Fitting a nanobody to a Pcc1-like subunit

A phenylalanine on a helix, close to the edge of a β-sheet, is the landmark of this binding site. The target is the Pcc1-like subunit of the KEOPS complex from TACK group archaea, and the binder is a nanobody. All structures and outcomes here are computed, not measured.

Target sequence: MSGPPHEARLELKVAEKARLALFKALKPEVESKAPGCDVAMTFNGEKLIITFNARSLSRLRAVLNSYLRWIKSICEAIDVT

Starting nanobody: EVQLVESGGGLVQPGGSLRLSCAASGFTFSLLYPIHWVRRAPGKGEELVARIRLADGDTYYADSVKGRFTISADISKNTAYLQMNSLRVEDTAVYYCARDNSVRIGEPGPYNFDHWGQGTLVTVSS

A model of the two together, with the target as the first chain:
Amino acid sequence: MSGPPHEARLELKVAEKARLALFKALKPEVESKAPGCDVAMTFNGEKLIITFNARSLSRLRAVLNSYLRWIKSICEAIDVT
Amino acid sequence: EVQLVESGGGLVQPGGSLRLSCAASGFTFSLLYPIHWVRRAPGKGEELVARIRLADGDTYYADSVKGRFTISADISKNTAYLQMNSLRVEDTAVYYCARDNSVRIGEPGPYNFDHWGQGTLVTVSS
Repeated sequence: MSGPPHEARLELKVAEKARLALFKALKPEVESKAPGCDVAMTFNGEKLIITFNARSLSRLRAVLNSYLRWIKSICEAIDVT
Repeated sequence: EVQLVESGGGLVQPGGSLRLSCAASGFTFSLLYPIHWVRRAPGKGEELVARIRLADGDTYYADSVKGRFTISADISKNTAYLQMNSLRVEDTAVYYCARDNSVRIGEPGPYNFDHWGQGTLVTVSS
């Protein structure tokens, strides 16, 4: 078995328009029970904070990268419109 | 200056109705961050009465008020409302409008109300 849980924390300052879009898009992903990684998301003022707790480093990297891609895609879609 | 001002309280007989208002100034209500009504009966602690998050329509009502109270908000008027029907003596309390400038998904956490007003008194008495 691997050692202690692997943690990551993502903090972003997010414009108001993007906060609503990110909430709607990411909520179902966070609420799904992903194997091997617990994800929690908080919006606080202008910040988006996502915490990750994974049982392996490779799992942590995969989930974190997926969220970063999703966030980038959503923010780019807002900027186009 | 950030303010929440509750109004609409008063003396009413059991079975009556009141509509409370909460007007915000110095900031605008958000679609994302929930608006709450909290009450405090004399000599008792605080009870979360109702909550609404306009972004997805998520609502909560305390069991003691379900079916009798309705929370709503009008962002264009920067005002939240609590419609209280079929009032009972047990509803007697000071009612506060409050907000938490945060929302959590995937893990529950404590509310951290960062602002509320001085409240409006509702007295239900026969």

Numbering runs sequentially along each chain, without an antibody scheme. The landmark is the target's Phe23, initially touched by the nanobody's Leu32 in CDR1, Arg53, Ala55 and Asp56 in CDR2, and Ile105 in CDR3. The CDR3 backbone also hydrogen-bonds to the target's backbone at Met41, Phe43 and Gly45. Each nanobody mutant is made from, and compared with, the best version so far, called the working design.

Q: What do Tyr33→Met in CDR1 and Ile105→Leu in CDR3 do together?

A: They are predicted to impair binding severely. Tyr33 lies against the target's Phe43 and Gly45, while Ile105 nestles among target residues Phe23, Lys27, Val30, Glu31 and Met41. The mutant cannot be placed reliably on the target, and neither mutation can be blamed individually.

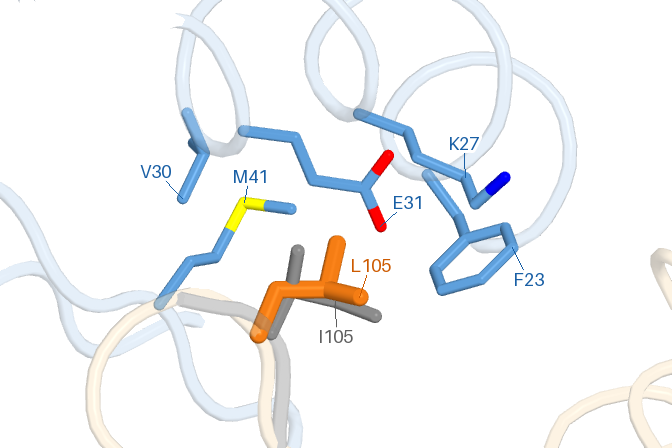
Ile105→Leu near target Phe23, Val30 and Met41, with the old side chain gray, the new one orange and target residues blue. Only one of the repeated predictions is pictured each time, with dashes for its possible hydrogen bonds; the discussion ignores those that don't recur across predictions.

Q: What about Tyr33→Leu alone?

A: It is expected to hurt. Leucine is hydrophobic but lacks the hydroxyl that lets tyrosine hydrogen-bond to the backbone of the target's Gly45. That loss may matter, though no dependable bound structure emerges.

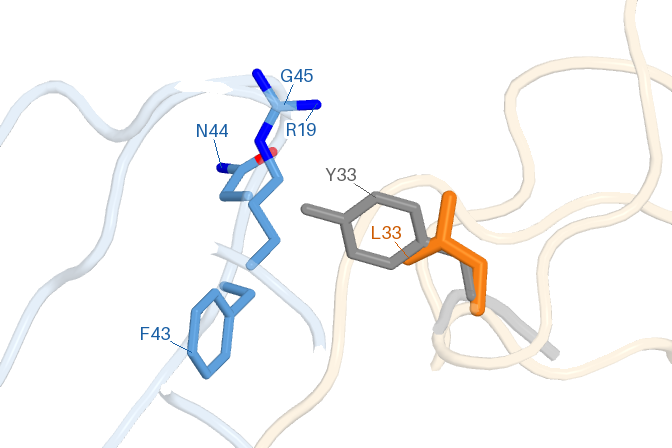
Tyr33→Leu beside target Phe43 and Gly45.

Q: How does Arg53→Phe in CDR2 fare?

A: The predicted effect is strongly negative. Arg53 rests on the target's Phe23, near the similarly charged Lys27. Phenylalanine could in principle remove that repulsion and offer ring stacking, but the mutant's placement is uncertain, and contacts do not explain the result.

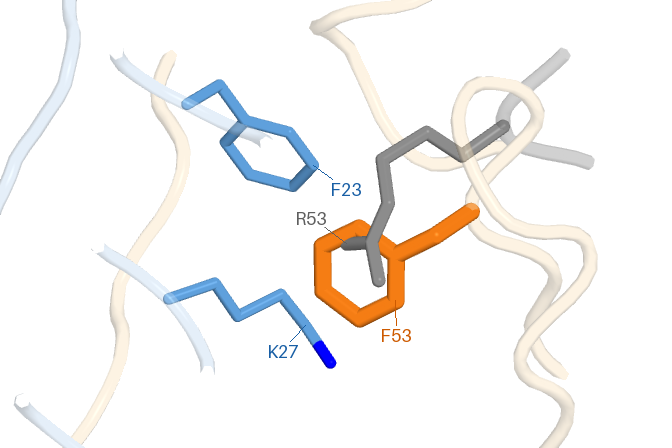
Arg53→Phe beside target Phe23 and Lys27.

Q: What does Tyr33→Met do by itself?

A: It is predicted to impair binding. Methionine keeps no lasting contact, giving up tyrosine's packing and hydrogen bond. The nanobody's Leu32 and Val103 also leave the target's Phe43 for helix residues, which apparently does not compensate.

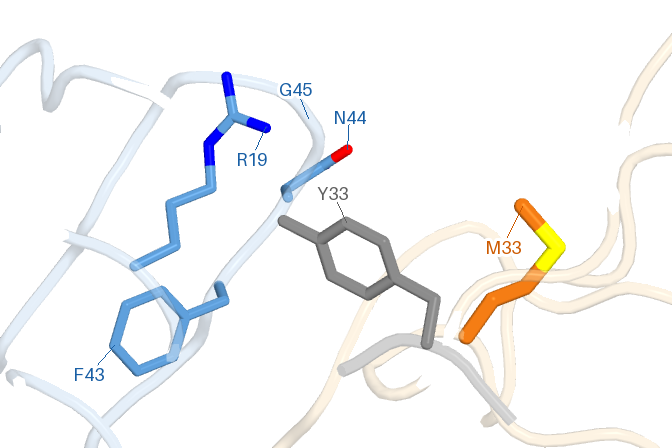
Tyr33→Met near target Arg19, Phe43 and Gly45.

Q: What happens with Ser102→Thr in CDR3?

A: This mutation is expected to help, and it enters the working design. Serine sits against the target's Asn44, whereas threonine only grazes Thr42, Phe43 and Asn44. Next door, the nanobody's Val103 shifts its packing from target Phe43 to Phe23. Threonine's branched side chain favors an extended backbone, so the benefit may lie in loop shape.

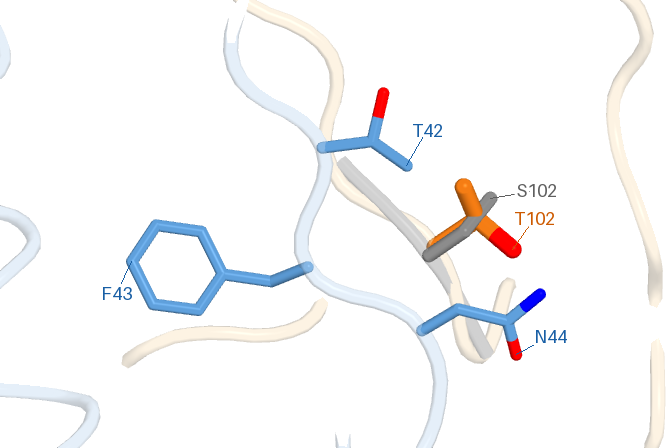
Ser102→Thr alongside target Thr42, Phe43 and Asn44.

Q: With Thr102 in place, what does Tyr33→Gln do?

A: It is expected to hurt considerably. Glutamine can form hydrogen bonds, yet it finds no stable partner on the target. It probably lacks the reach and flat surface that tyrosine brings to the target's Phe43 and Gly45.

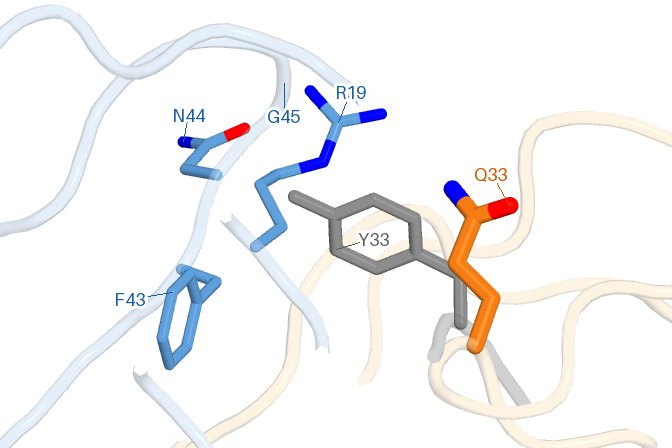
Tyr33→Gln near target Phe43 and Gly45.

Q: And Tyr33→Met on this background?

A: The predicted effect is again negative. As before, methionine fails to replace the contacts with target Phe43 and Gly45. The substitutions tried here suggest that an aromatic ring tipped with a hydroxyl suits the position, and Tyr33 stays.

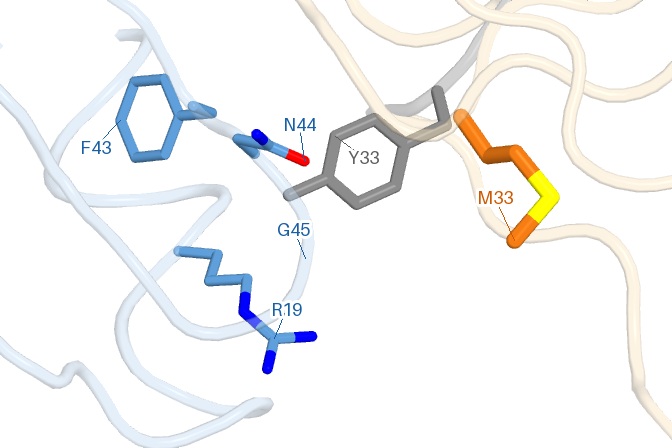
Tyr33→Met with target Phe43, Asn44 and Gly45.

Q: What follows from Thr102→Asp?

A: It is predicted to impair binding sharply. Threonine only brushes the target from Thr42 to Asn44, and the aspartate mutant has no trustworthy bound arrangement. Aspartate is charged and less suited to a strand than serine or threonine, so it may unsettle the neighboring backbone pairing.

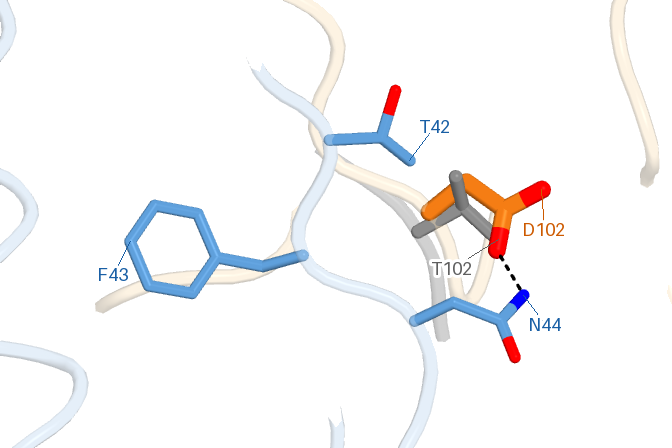
Thr102→Asp alongside target Thr42, Phe43 and Asn44.

Q: How does Asp56→Met in CDR2 do?

A: It is expected to hurt. In the working design, Asp56 touches the target's Phe23 and forms a salt bridge with Lys27. Methionine touches both but cannot pair charges, a likely cost. The nanobody's Arg53 also loses contact with that phenylalanine.

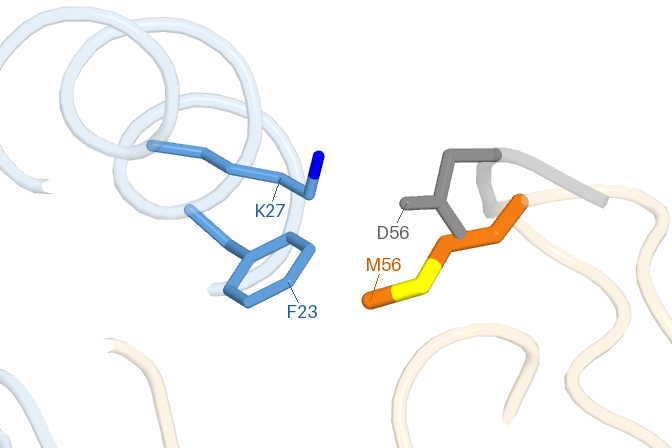
Asp56→Met beside target Phe23 and Lys27.

Q: What about Leu31→Pro with Leu32→Arg in CDR1?

A: The predicted effect is large and negative. Leu31 covers the target's Leu20, and Leu32 meets its Phe23 and Phe43. Proline could distort the loop, and arginine brings charge to an oily patch, but the mutant has no reliable placement and either could be responsible.

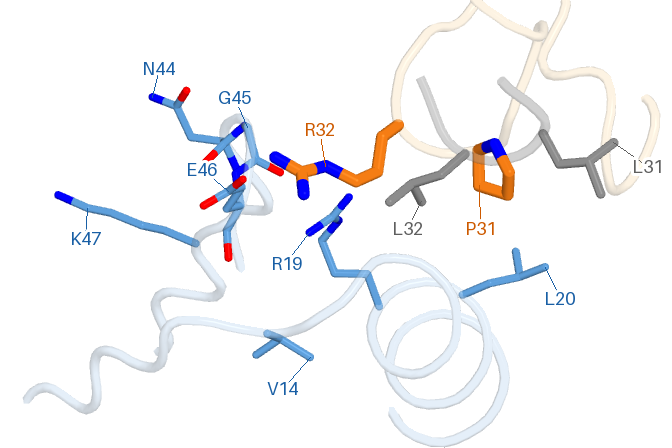
Leu31→Pro and Leu32→Arg, overlaid on the earlier design's pose, near target Arg19, Leu20 and Gly45.

Q: What comes of Ser30→Asp in CDR1 plus Gly106→Asn in CDR3?

A: The pair is predicted to improve binding, and both are carried forward. Where glycine hardly reaches the target, Asn106 hydrogen-bonds to the backbone of target Val30 and Val39 and leans on Val30 and Ala40. Asp30 replaces an unengaged serine and sits near the target's like-charged Glu16, while the nanobody's Ile105 loses contact with target Phe23. The new hydrogen bonds are a plausible benefit, but neither mutation is tested alone.

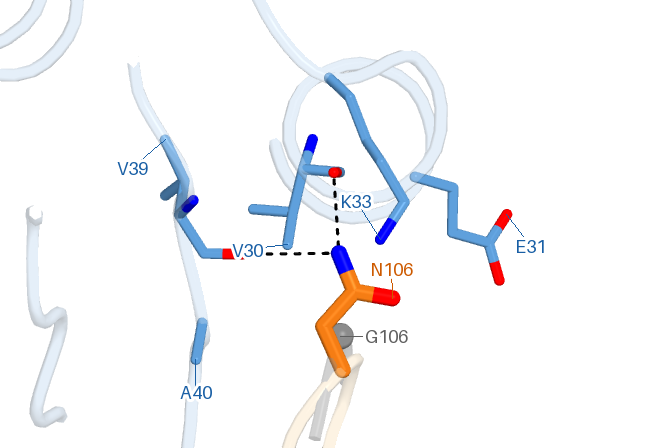
Gly106→Asn among target Val30, Val39 and Ala40.

Q: What does Val103→Gln do in CDR3?

A: It is expected to hurt badly. The backbone hydrogen bond to target Phe43 survives, but both this position and the nanobody's Asp56 lose contact with target Phe23. A longer, polar side chain seems a poor match for that ring.

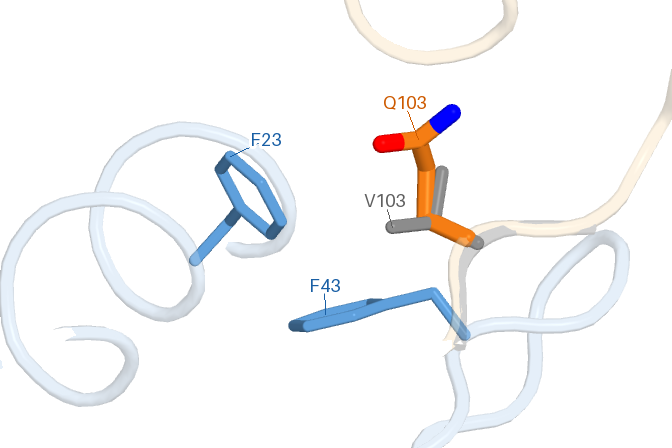
Val103→Gln beside target Phe23 and Phe43.

Q: How does Leu31→Asp fare?

A: The predicted effect is positive, so Asp31 joins the working design. Its own contacts do not explain this: it gives up the target's Leu20 and approaches the negative Glu16. The gain may come from its CDR1 neighbors. Leu32 adds a backbone hydrogen bond to target Arg19, and Tyr33 leaves target Phe43 and Gly45 to lie against Glu16 and hydrogen-bond with it.

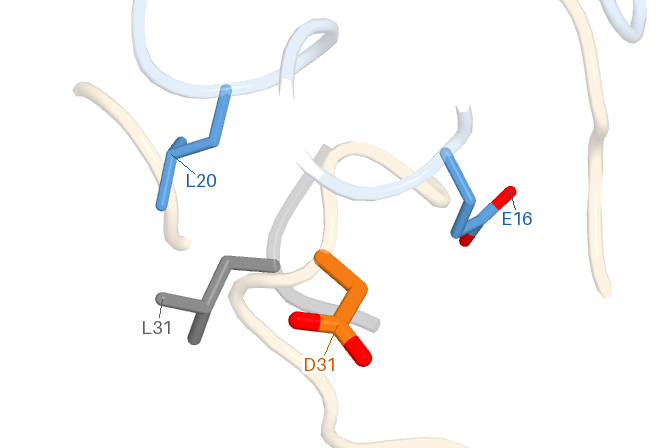
Leu31→Asp near target Glu16 and Leu20.

Q: What happens with Arg104→Phe and Asn106→Gly in CDR3?

A: Together they are predicted to impair binding greatly. Phenylalanine touches the target's Thr42 as arginine does, but glycine forfeits the hydrogen bonds to target Val30 and Val39. CDR1 also loses its bonds to target Glu16 and Arg19. This fits a useful role for Asn106 without proving it.

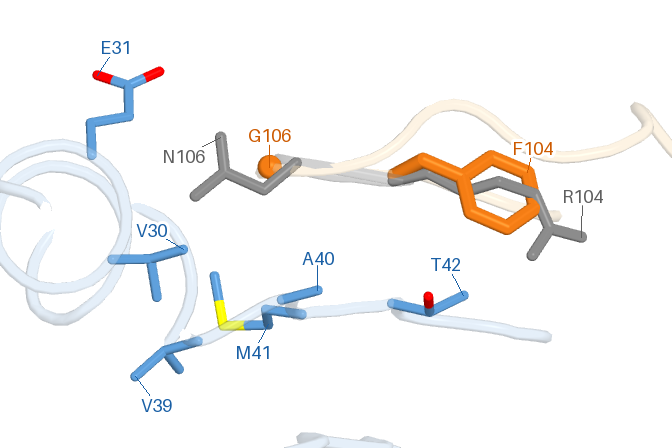
Arg104→Phe and Asn106→Gly near target Val30, Val39 and Thr42.

Q: What about Val103→Ile?

A: It is expected to hurt. Valine now contacts both Phe23 and Phe43 of the target, and isoleucine keeps those contacts and the backbone hydrogen bond. However, the nanobody's Ile105 comes away from target Phe23, so the added bulk may crowd the spot.

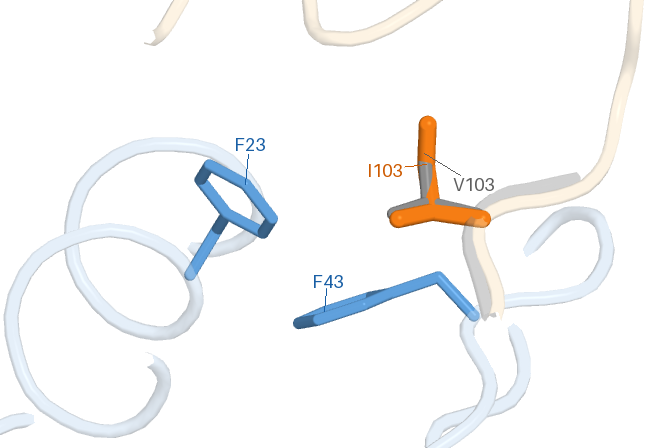
Val103→Ile beside target Phe23 and Phe43.

Q: How do Ile105→Lys and Glu107→Leu work out in CDR3?

A: Their predicted effect is strongly negative, with no convincing bound structure. Lysine puts a charge where isoleucine fits between the target's helix and strand. Leucine cannot make the hydrogen bond to target Thr42 that Glu107 forms while resting on Ala40. Either change could account for the drop.

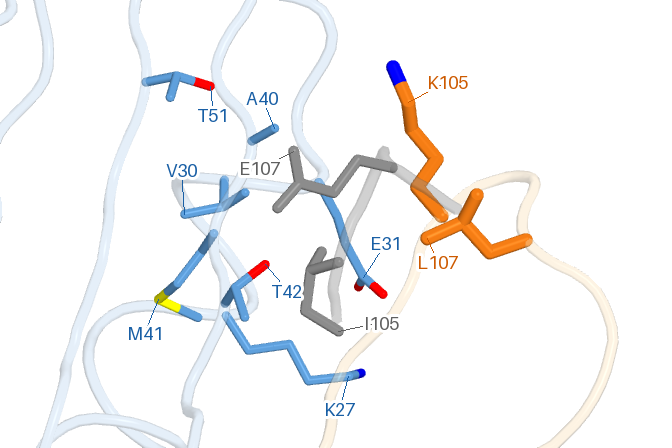
Ile105→Lys and Glu107→Leu, overlaid on the earlier design's pose, near target Lys27, Ala40, Met41 and Thr42.

Q: What does Asp56→Gly do?

A: It is predicted to impair binding severely. Glycine loses both the salt bridge to target Lys27 and the packing against Phe23 and Lys27, and CDR1's hydrogen bonds to the target also disappear. Alongside the milder methionine result, this suggests that charge and packing each contribute.

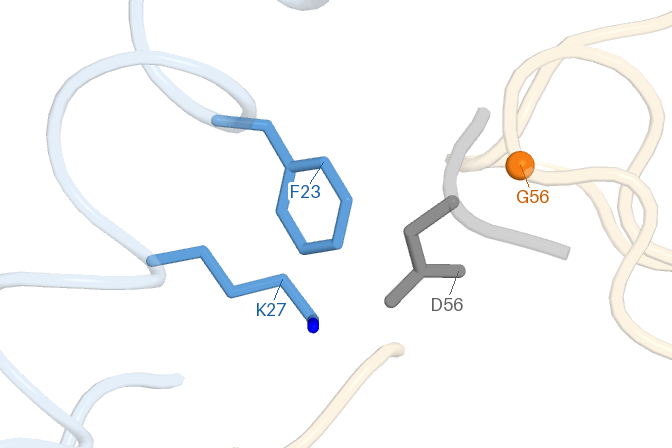
Asp56→Gly beside target Phe23 and Lys27.

Q: What comes of Leu32→Trp in CDR1 with Ala55→Tyr in CDR2?

A: They are expected to hurt substantially. Both rings keep contact with the target's Phe23 and reach its Leu20. But position 32 no longer hydrogen-bonds to target Arg19, and the nanobody's Tyr33 and Val103 lose their packing against target Glu16 and Phe43, respectively. The extra bulk may displace well-fitted neighbors.

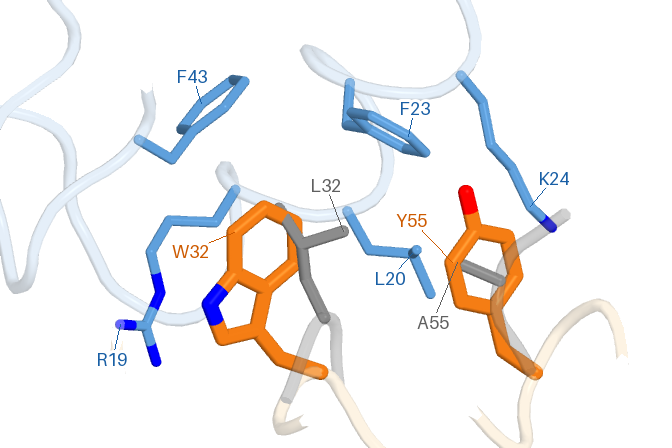
Leu32→Trp and Ala55→Tyr near target Arg19, Leu20, Phe23 and Phe43.

The best design overall carries Ser30→Asp, Leu31→Asp, Ser102→Thr and Gly106→Asn. It is predicted to bind far better than the starting nanobody, with a confidently modelled interface.

Final nanobody: EVQLVESGGGLVQPGGSLRLSCAASGFTFDDLYPIHWVRRAPGKGEELVARIRLADGDTYYADSVKGRFTISADISKNTAYLQMNSLRVEDTAVYYCARDNTVRINEPGPYNFDHWGQGTLVTVSS

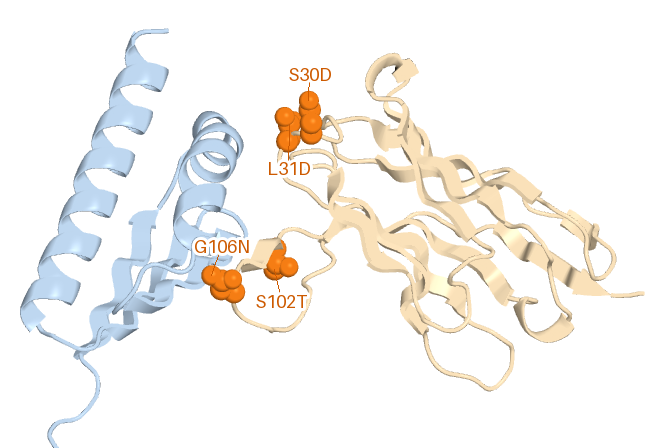
The whole final complex, with the target pale blue, the nanobody pale orange and side chains that differ from the start as orange spheres.

For this target, the predictions favor a CDR3 that follows the sheet edge, with backbone hydrogen bonds from binder positions 101, 103 and 105. Along that loop they favor threonine at 102, compact valine at 103 and hydrophobic isoleucine at 105, followed by hydrogen-bonding Asn106 and Glu107. The evidence for positions 105 to 107 comes only from paired mutations.

Around the target's Phe23, the preferred binder keeps modestly sized Leu32 and Ala55, along with Arg53 and an Asp56 that pairs with target Lys27. In CDR1, the predictions favor aspartate at 31 and tyrosine at 33, whose ring and hydroxyl engage target Glu16. They argue against enlarging the side chains around the target's phenylalanines, making those hydrophobic contacts polar, putting aspartate at binder position 102, or trading the salt bridge for packing alone.